Side-chain replacements in a nanobody against a peroxiredoxin

The target is a thioredoxin-dependent peroxiredoxin from Verrucomicrobiota.

Target sequence: MKLKIGDRAPEFRATAISGKYGAGQEVKLSDFRGEHVILYFYPKDNTPGCTTQACDLRDAWEEVKGSAQIFGVSVDSTASHQKFIDKFRLPFPLLSDSDKTLMKSYGVWVKKNFLGKKYMGTERTTFIIDPKGRIAKIFRKVKPNEHIDLLRQSIGHENSCEEKSGPERKSKRDRVQKK

Starting nanobody, numbered sequentially along the chain: QVQLVESGGGLVQAGDSLRLSCAASGRTSGINFRAWFRQAPGKEREFVAAIASYFSSTYYADSVRGRFTISKDNAKNTVNLRMNSLKSEDTAIYYCAALARRGNPDLEDPKDYDYWGQGTQVTVSS

A model of the two together, with the target as the first chain:
Amino acid sequence: MKLKIGDRAPEFRATAISGKYGAGQEVKLSDFRGEHVILYFYPKDNTPGCTTQACDLRDAWEEVKGSAQIFGVSVDSTASHQKFIDKFRLPFPLLSDSDKTLMKSYGVWVKKNFLGKKYMGTERTTFIIDPKGRIAKIFRKVKPNEHIDLLRQSIGHENSCEEKSGPERKSKRDRVQKK
Amino acid sequence: QVQLVESGGGLVQAGDSLRLSCAASGRTSGINFRAWFRQAPGKEREFVAAIASYFSSTYYADSVRGRFTISKDNAKNTVNLRMNSLKSEDTAIYYCAALARRGNPDLEDPKDYDYWGQGTQVTVSS
């Protein structure tokens, strides 16, 4: 069954590694009511595409970390996640879904075909879940090198005018009289 | 540290539309939600609509769903409430509010909001 925007996001319970969760703590989706949650599903730790995706998120972390609780999700063990985090200095947590419960409930454990051989695997998908636990956005079949730009576009950039030095929001562009 | 100023209130006829604006100034980077509440004479302040600072998620009271639209303009740091198909029961002082980041807030509970504007009167005559 394919989830749609507006659907209630399936509840989950999974071990989160690193970030504020250290060597592992159990988390549930319902723990994060009042915040946006980003779940990005990827096939396997320490592979080229998954590493690109994770490192791009790491490199933009200061920009995106305030917008949501962000988790990477794969079928790898907690031990594998810890090695992946340590190797690439990932500042965000990873969820271990070794029994595939989370992936199946989100509909991202799908049939794949490689050289005529059929097998089950993870469809690289990102869900943005709103503060009431409903699906706000879905990016399916994500290309690793495009993932961070998709996130940036979705966040709706908090207005940085008030984040510039000083409290004034005077625009020099207005003084140039473009309008 | 956040100041909120409403504008756009006034007297209109039933069935008319009206647009309220809320300008924010100060240190707004920690604000997770901007919202509108209203208070009719003799009644408790009630939730109208909210918008998240990120991802533009919107929330509405049932009494206004489909008639009112909350939106934001990040460049001007304003939040707007377009009110269509106004009814006499929409008559109230409309307050803009802001909620700083916290776990599990009740978006409809005015006690969860940290900053408030002074209010703008909306009067809908029959």

All structures and binding effects described here are computed, not measured.

1. The first trial applies Y54H+P105S to the starting nanobody. Y54, in CDR2, rests against target G66, S67 and I155, while P105, in CDR3, touches target G34. The pair is predicted to stabilize the complex and becomes the baseline. The pose shifts: H54 keeps the S67 contact, and H54 and S105 form backbone hydrogen bonds with target G156 and R33, respectively. Binder R101 and G103 also gain contacts with target E35, and R101 bonds to the backbone of target K65. Removing proline frees a backbone NH and may help CDR3 settle, but either replacement could be responsible.

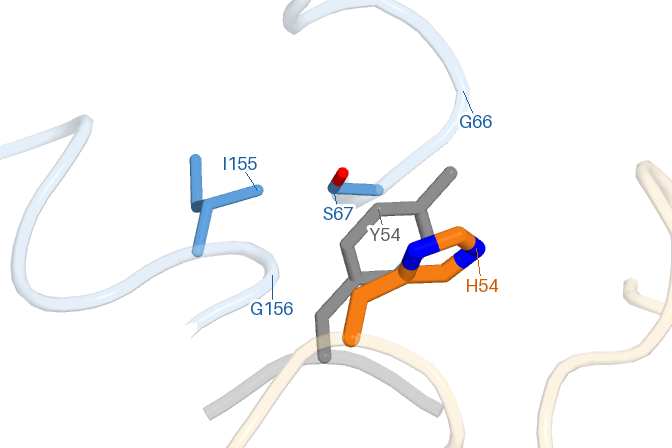
Y54H near target G66, S67, I155 and G156, with the old binder overlaid on the new pose (old side chain gray, new orange, target blue). The close-ups each come from a single predicted structure, whose polar contacts are dashed; the text follows the consensus of the predictions, so the two can differ.

2. N104M replaces a CDR3 asparagine whose backbone bonds to that of target R33. The predicted result is a strongly destabilized complex, and no reliable pose emerges. Methionine could make the same backbone bond, so that contact does not explain the loss.

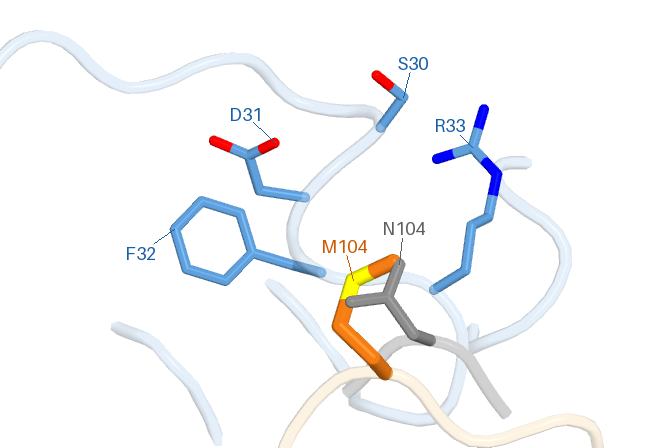
N104M beside target S30, D31, F32 and R33.

3. In CDR2, S57D changes a serine that hydrogen-bonds to target H36. It is predicted to stabilize the complex and joins the baseline. D57 keeps the bond and now also packs against H36. A better fit to the histidine probably outweighs the nearby negative charge of target D130 and the loss of binder R101's bond to target G66.

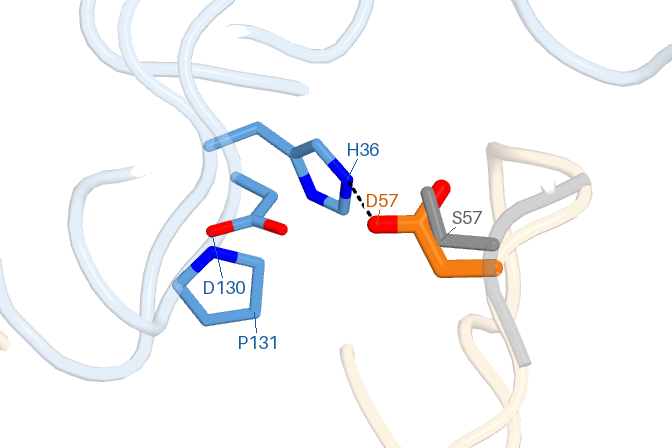
S57D with target H36, D130 and P131.

4. F55V alters the CDR2 phenylalanine lying among target H36, S67, I128, S154 and I155. Valine is predicted to destabilize the complex greatly, leaving the binder's placement uncertain. It is still hydrophobic, but probably too short to cover the surface that the ring spans.

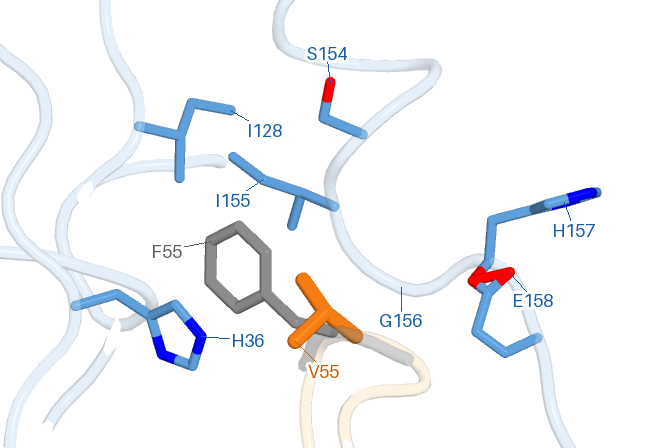
F55V overlaid on the earlier pose, near target H36, I128, S154 and I155.

5. F33L+L107K changes two binder residues, in CDR1 and CDR3, that both touch target P131. Together they are predicted to destabilize the complex severely, and the model settles on no clear arrangement. Disturbed nonpolar packing around the proline is a plausible cause, though this trial alone cannot separate the replacements.

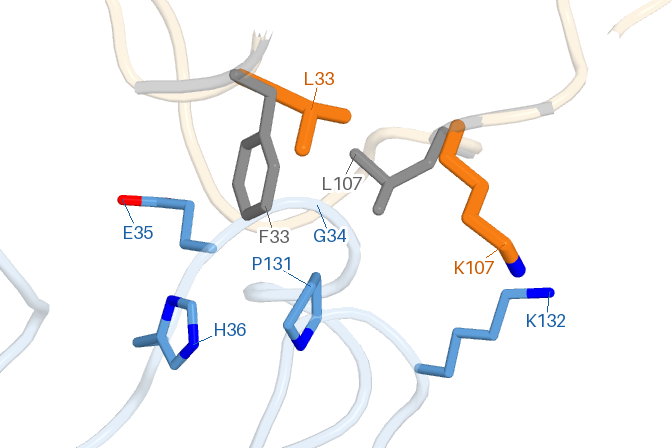
F33L+L107K overlaid on the earlier pose, near target G34, H36, P131 and K132.

6. Next comes S56H+R101W. Binder S56 only grazes target E158, whereas R101 forms a salt bridge with target E35 and bonds to the backbone of target K65. A large destabilization is predicted, with no dependable pose. Tryptophan cannot supply the charge that pairs with E35, making it the likelier cause, although H56 may contribute.

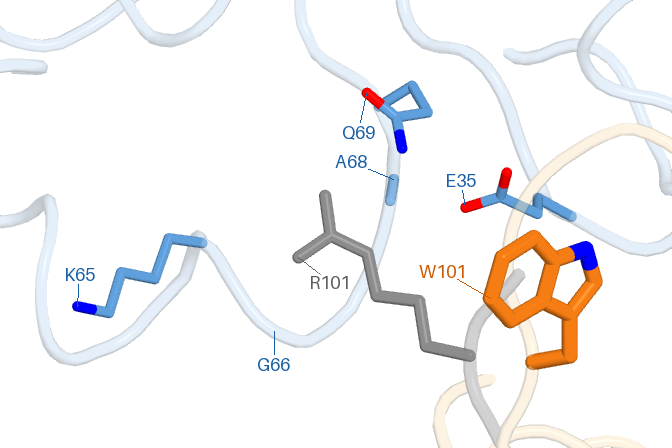
R101W overlaid on the earlier pose, with target E35, K65, G66, A68 and Q69.

7. F55N puts an amide in place of the binder ring that contacts target I128, I155 and their neighbors. The complex is predicted to be heavily destabilized, and its geometry is unresolved. A small polar group is presumably a poor partner for the two isoleucines.

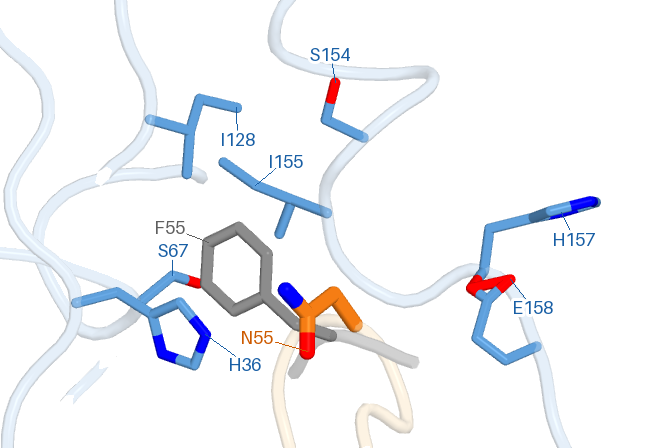
F55N overlaid on the earlier pose, among target H36, S67, I128 and I155.

8. Y59R exchanges the CDR2 tyrosine that leans on target P131 and K132. Arginine is predicted to destabilize the complex sharply and yields no trustworthy pose. It gives up aromatic packing and may also be repelled by K132.

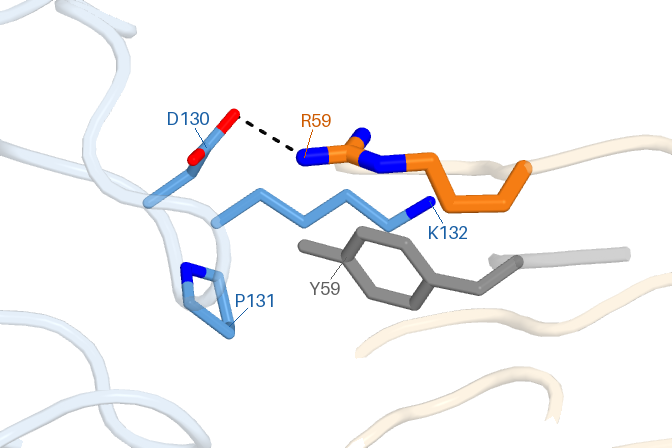
Y59R beside target D130, P131 and K132.

9. S105I replaces the CDR3 serine that, in the baseline, makes backbone hydrogen bonds with target R33 and G34. This is predicted to destabilize the complex. I105 touches G34 but makes neither bond, and binder Y59 loses contact with target P131. The bulky, branched side chain may keep the two backbones from lining up.

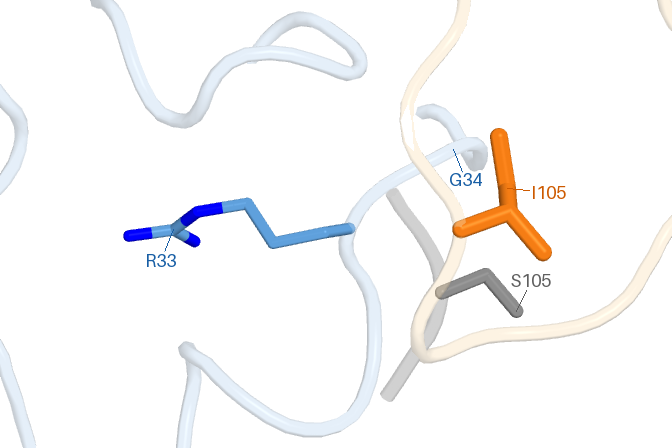
S105I with target R33 and G34.

10. F33W+S56G enlarges the binder ring on target P131 and removes a side chain that brushes target E158. The combination is predicted to destabilize the complex substantially. W33 nevertheless touches P131 and target H36 and bonds to the backbone of target G34, while G56 has no consistent contact. These contacts do not explain the loss; strain from the larger ring and a looser CDR2 are both possible.

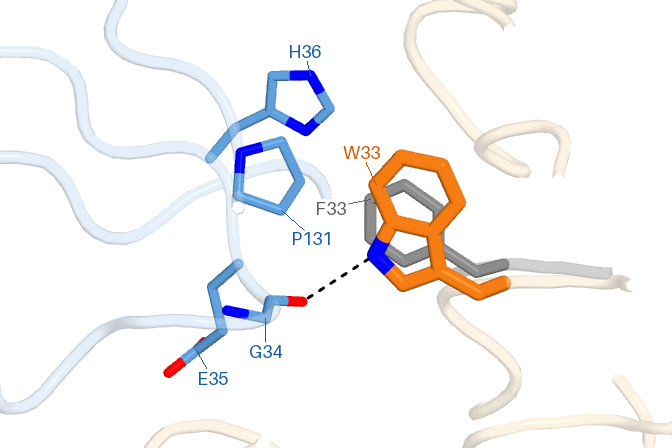
F33W near target G34, E35, H36 and P131.

11. R102F changes a CDR3 arginine in only marginal contact with target E35. The prediction is a greatly destabilized complex with no well-defined pose. So light a contact hardly accounts for this, though the charge may attract E35 from a distance.

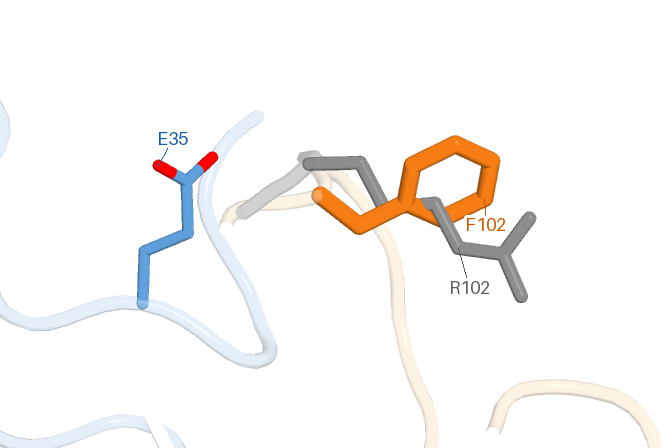
R102F beside target E35.

12. Y59Q puts a neutral amide where the binder's tyrosine meets target P131 and K132. It is predicted to destabilize the complex strongly, and the binder cannot be placed reliably. Since glutamine and arginine both fare badly, loss of the tyrosine ring is a better shared explanation than charge repulsion.

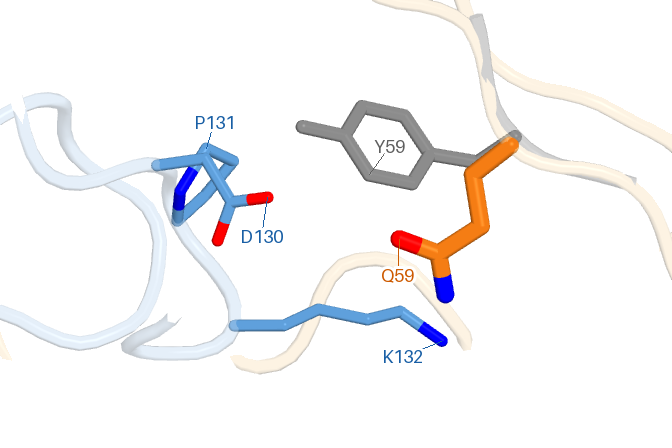
Y59Q overlaid on the earlier pose, with target D130, P131 and K132.

13. R102Y swaps the binder arginine at the edge of target E35 for tyrosine. Severe destabilization is predicted, again without a clear pose. Both aromatic replacements remove a flexible, charged side chain, which suggests that R102 matters for electrostatics or loop shape.

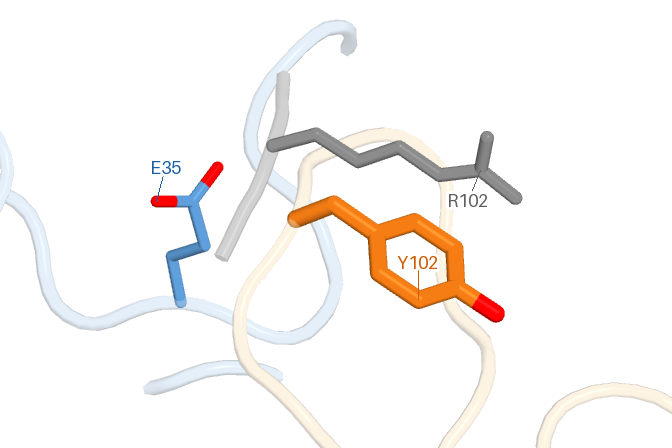
R102Y beside target E35.

14. D57V replaces the binder aspartate that bonds to target H36 and lies close to target D130. Valine is predicted to destabilize the complex greatly, and no credible pose results. Serine and aspartate can both hydrogen-bond to H36 through their side chains, so losing that ability likely costs more than relieving the repulsion saves.

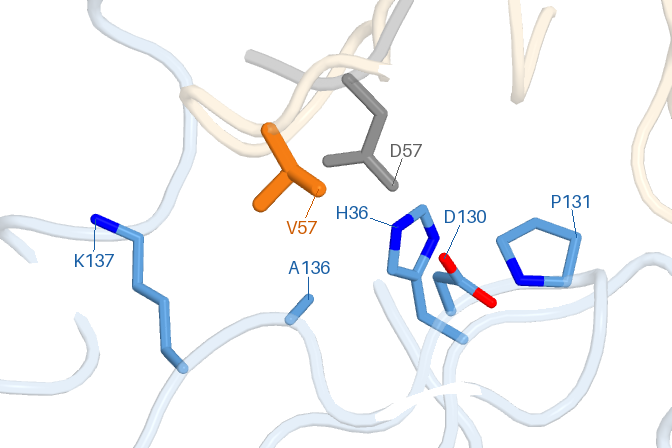
D57V with target H36, D130, P131, A136 and K137.

15. F33Y+R101S adds a hydroxyl to the binder ring on target P131 and shortens the residue that engages target E35 and K65. The pair is predicted to destabilize the complex heavily, leaving the new contacts uncertain. As in trial 6, the missing salt bridge is a reasonable suspect, but neither trial changes R101 alone.

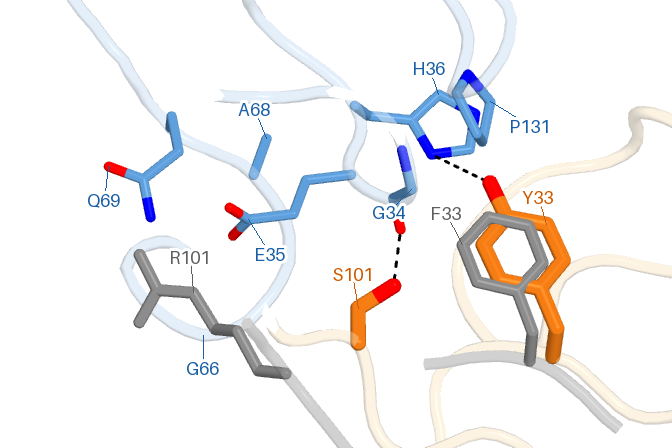
F33Y+R101S near target E35, H36, G66, A68 and P131.

16. F55S places serine where the binder's ring spans target H36, S67, I128, S154 and I155. A large destabilization is predicted, with no settled pose. Valine, asparagine and serine all point to a need for a large hydrophobic side chain here.

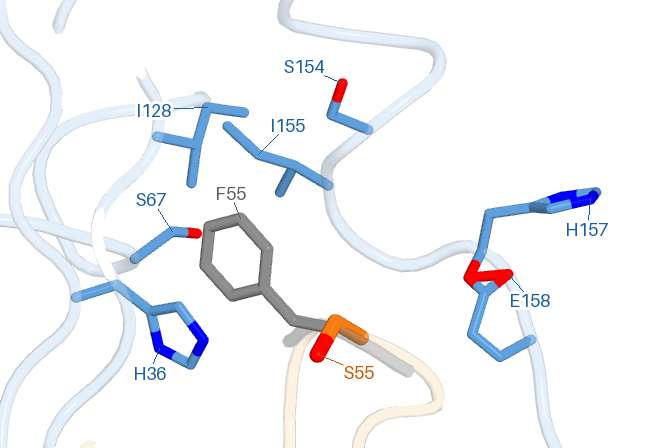
F55S overlaid on the earlier pose, among target H36, S67, I128 and I155.

17. F33L, on its own, replaces the CDR1 ring touching target P131. It is predicted to stabilize the complex greatly and becomes the baseline. L33 keeps the P131 contact, binder Y59 and L107 lose theirs, and binder R101 gains a bond to the backbone of target A68. The smaller leucine may let the surrounding loops seat more comfortably. Trial 5 differs only by L107K, which implicates that lysine in the earlier loss.

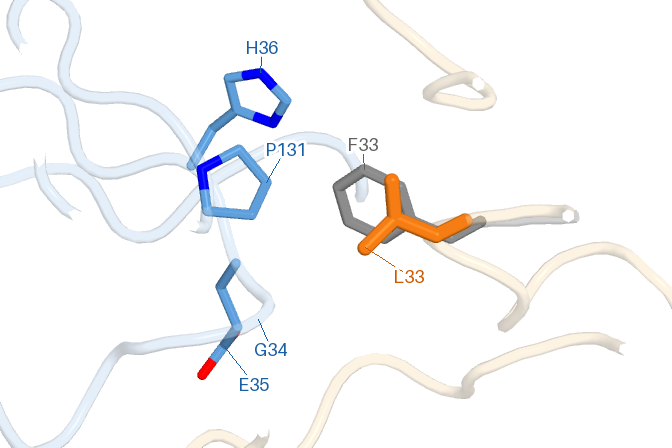
F33L with target G34, E35, H36 and P131.

The best design overall carries F33L+Y54H+S57D+P105S and is predicted to form a far more stable complex than the starting nanobody.

Final sequence: QVQLVESGGGLVQAGDSLRLSCAASGRTSGINLRAWFRQAPGKEREFVAAIASHFSDTYYADSVRGRFTISKDNAKNTVNLRMNSLKSEDTAIYYCAALARRGNSDLEDPKDYDYWGQGTQVTVSS

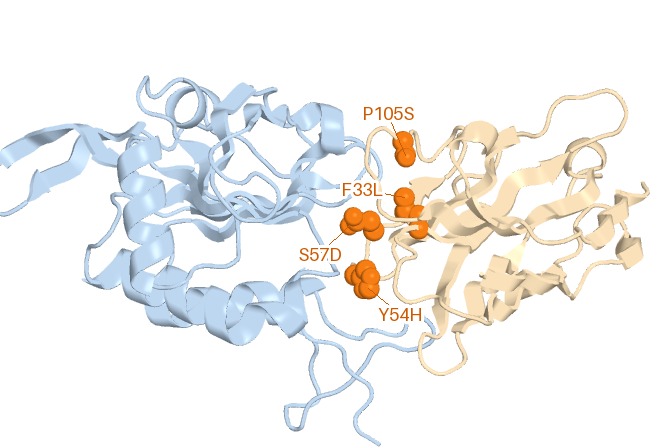
The final complex, with the target pale blue, the binder pale orange and the side chains that differ from the start as orange spheres.

For this target, the predictions favor a CDR2 built around a large hydrophobic ring at position 55, against target H36, I128 and I155. Nearby, they favor aspartate at 57 to hydrogen-bond with H36, and tyrosine at 59, which in the final model bonds to target D130 and lies against K132. In CDR1, leucine at 33 suits target P131 better than phenylalanine does.

In CDR3, they favor arginine at 101 to pair with target E35, arginine at 102, and leucine over lysine at 107. Binder N104 and S105 hold backbone hydrogen bonds with target D31, R33 and G34, although the gain from introducing S105 cannot be separated from that of H54.

The replacements to avoid in the binder, by these predictions, are small side chains at 55, arginine or glutamine at 59, aromatics at 102, the hydrophobic residues tried at 57, 104 and 105, and probably anything that removes the charge at 101.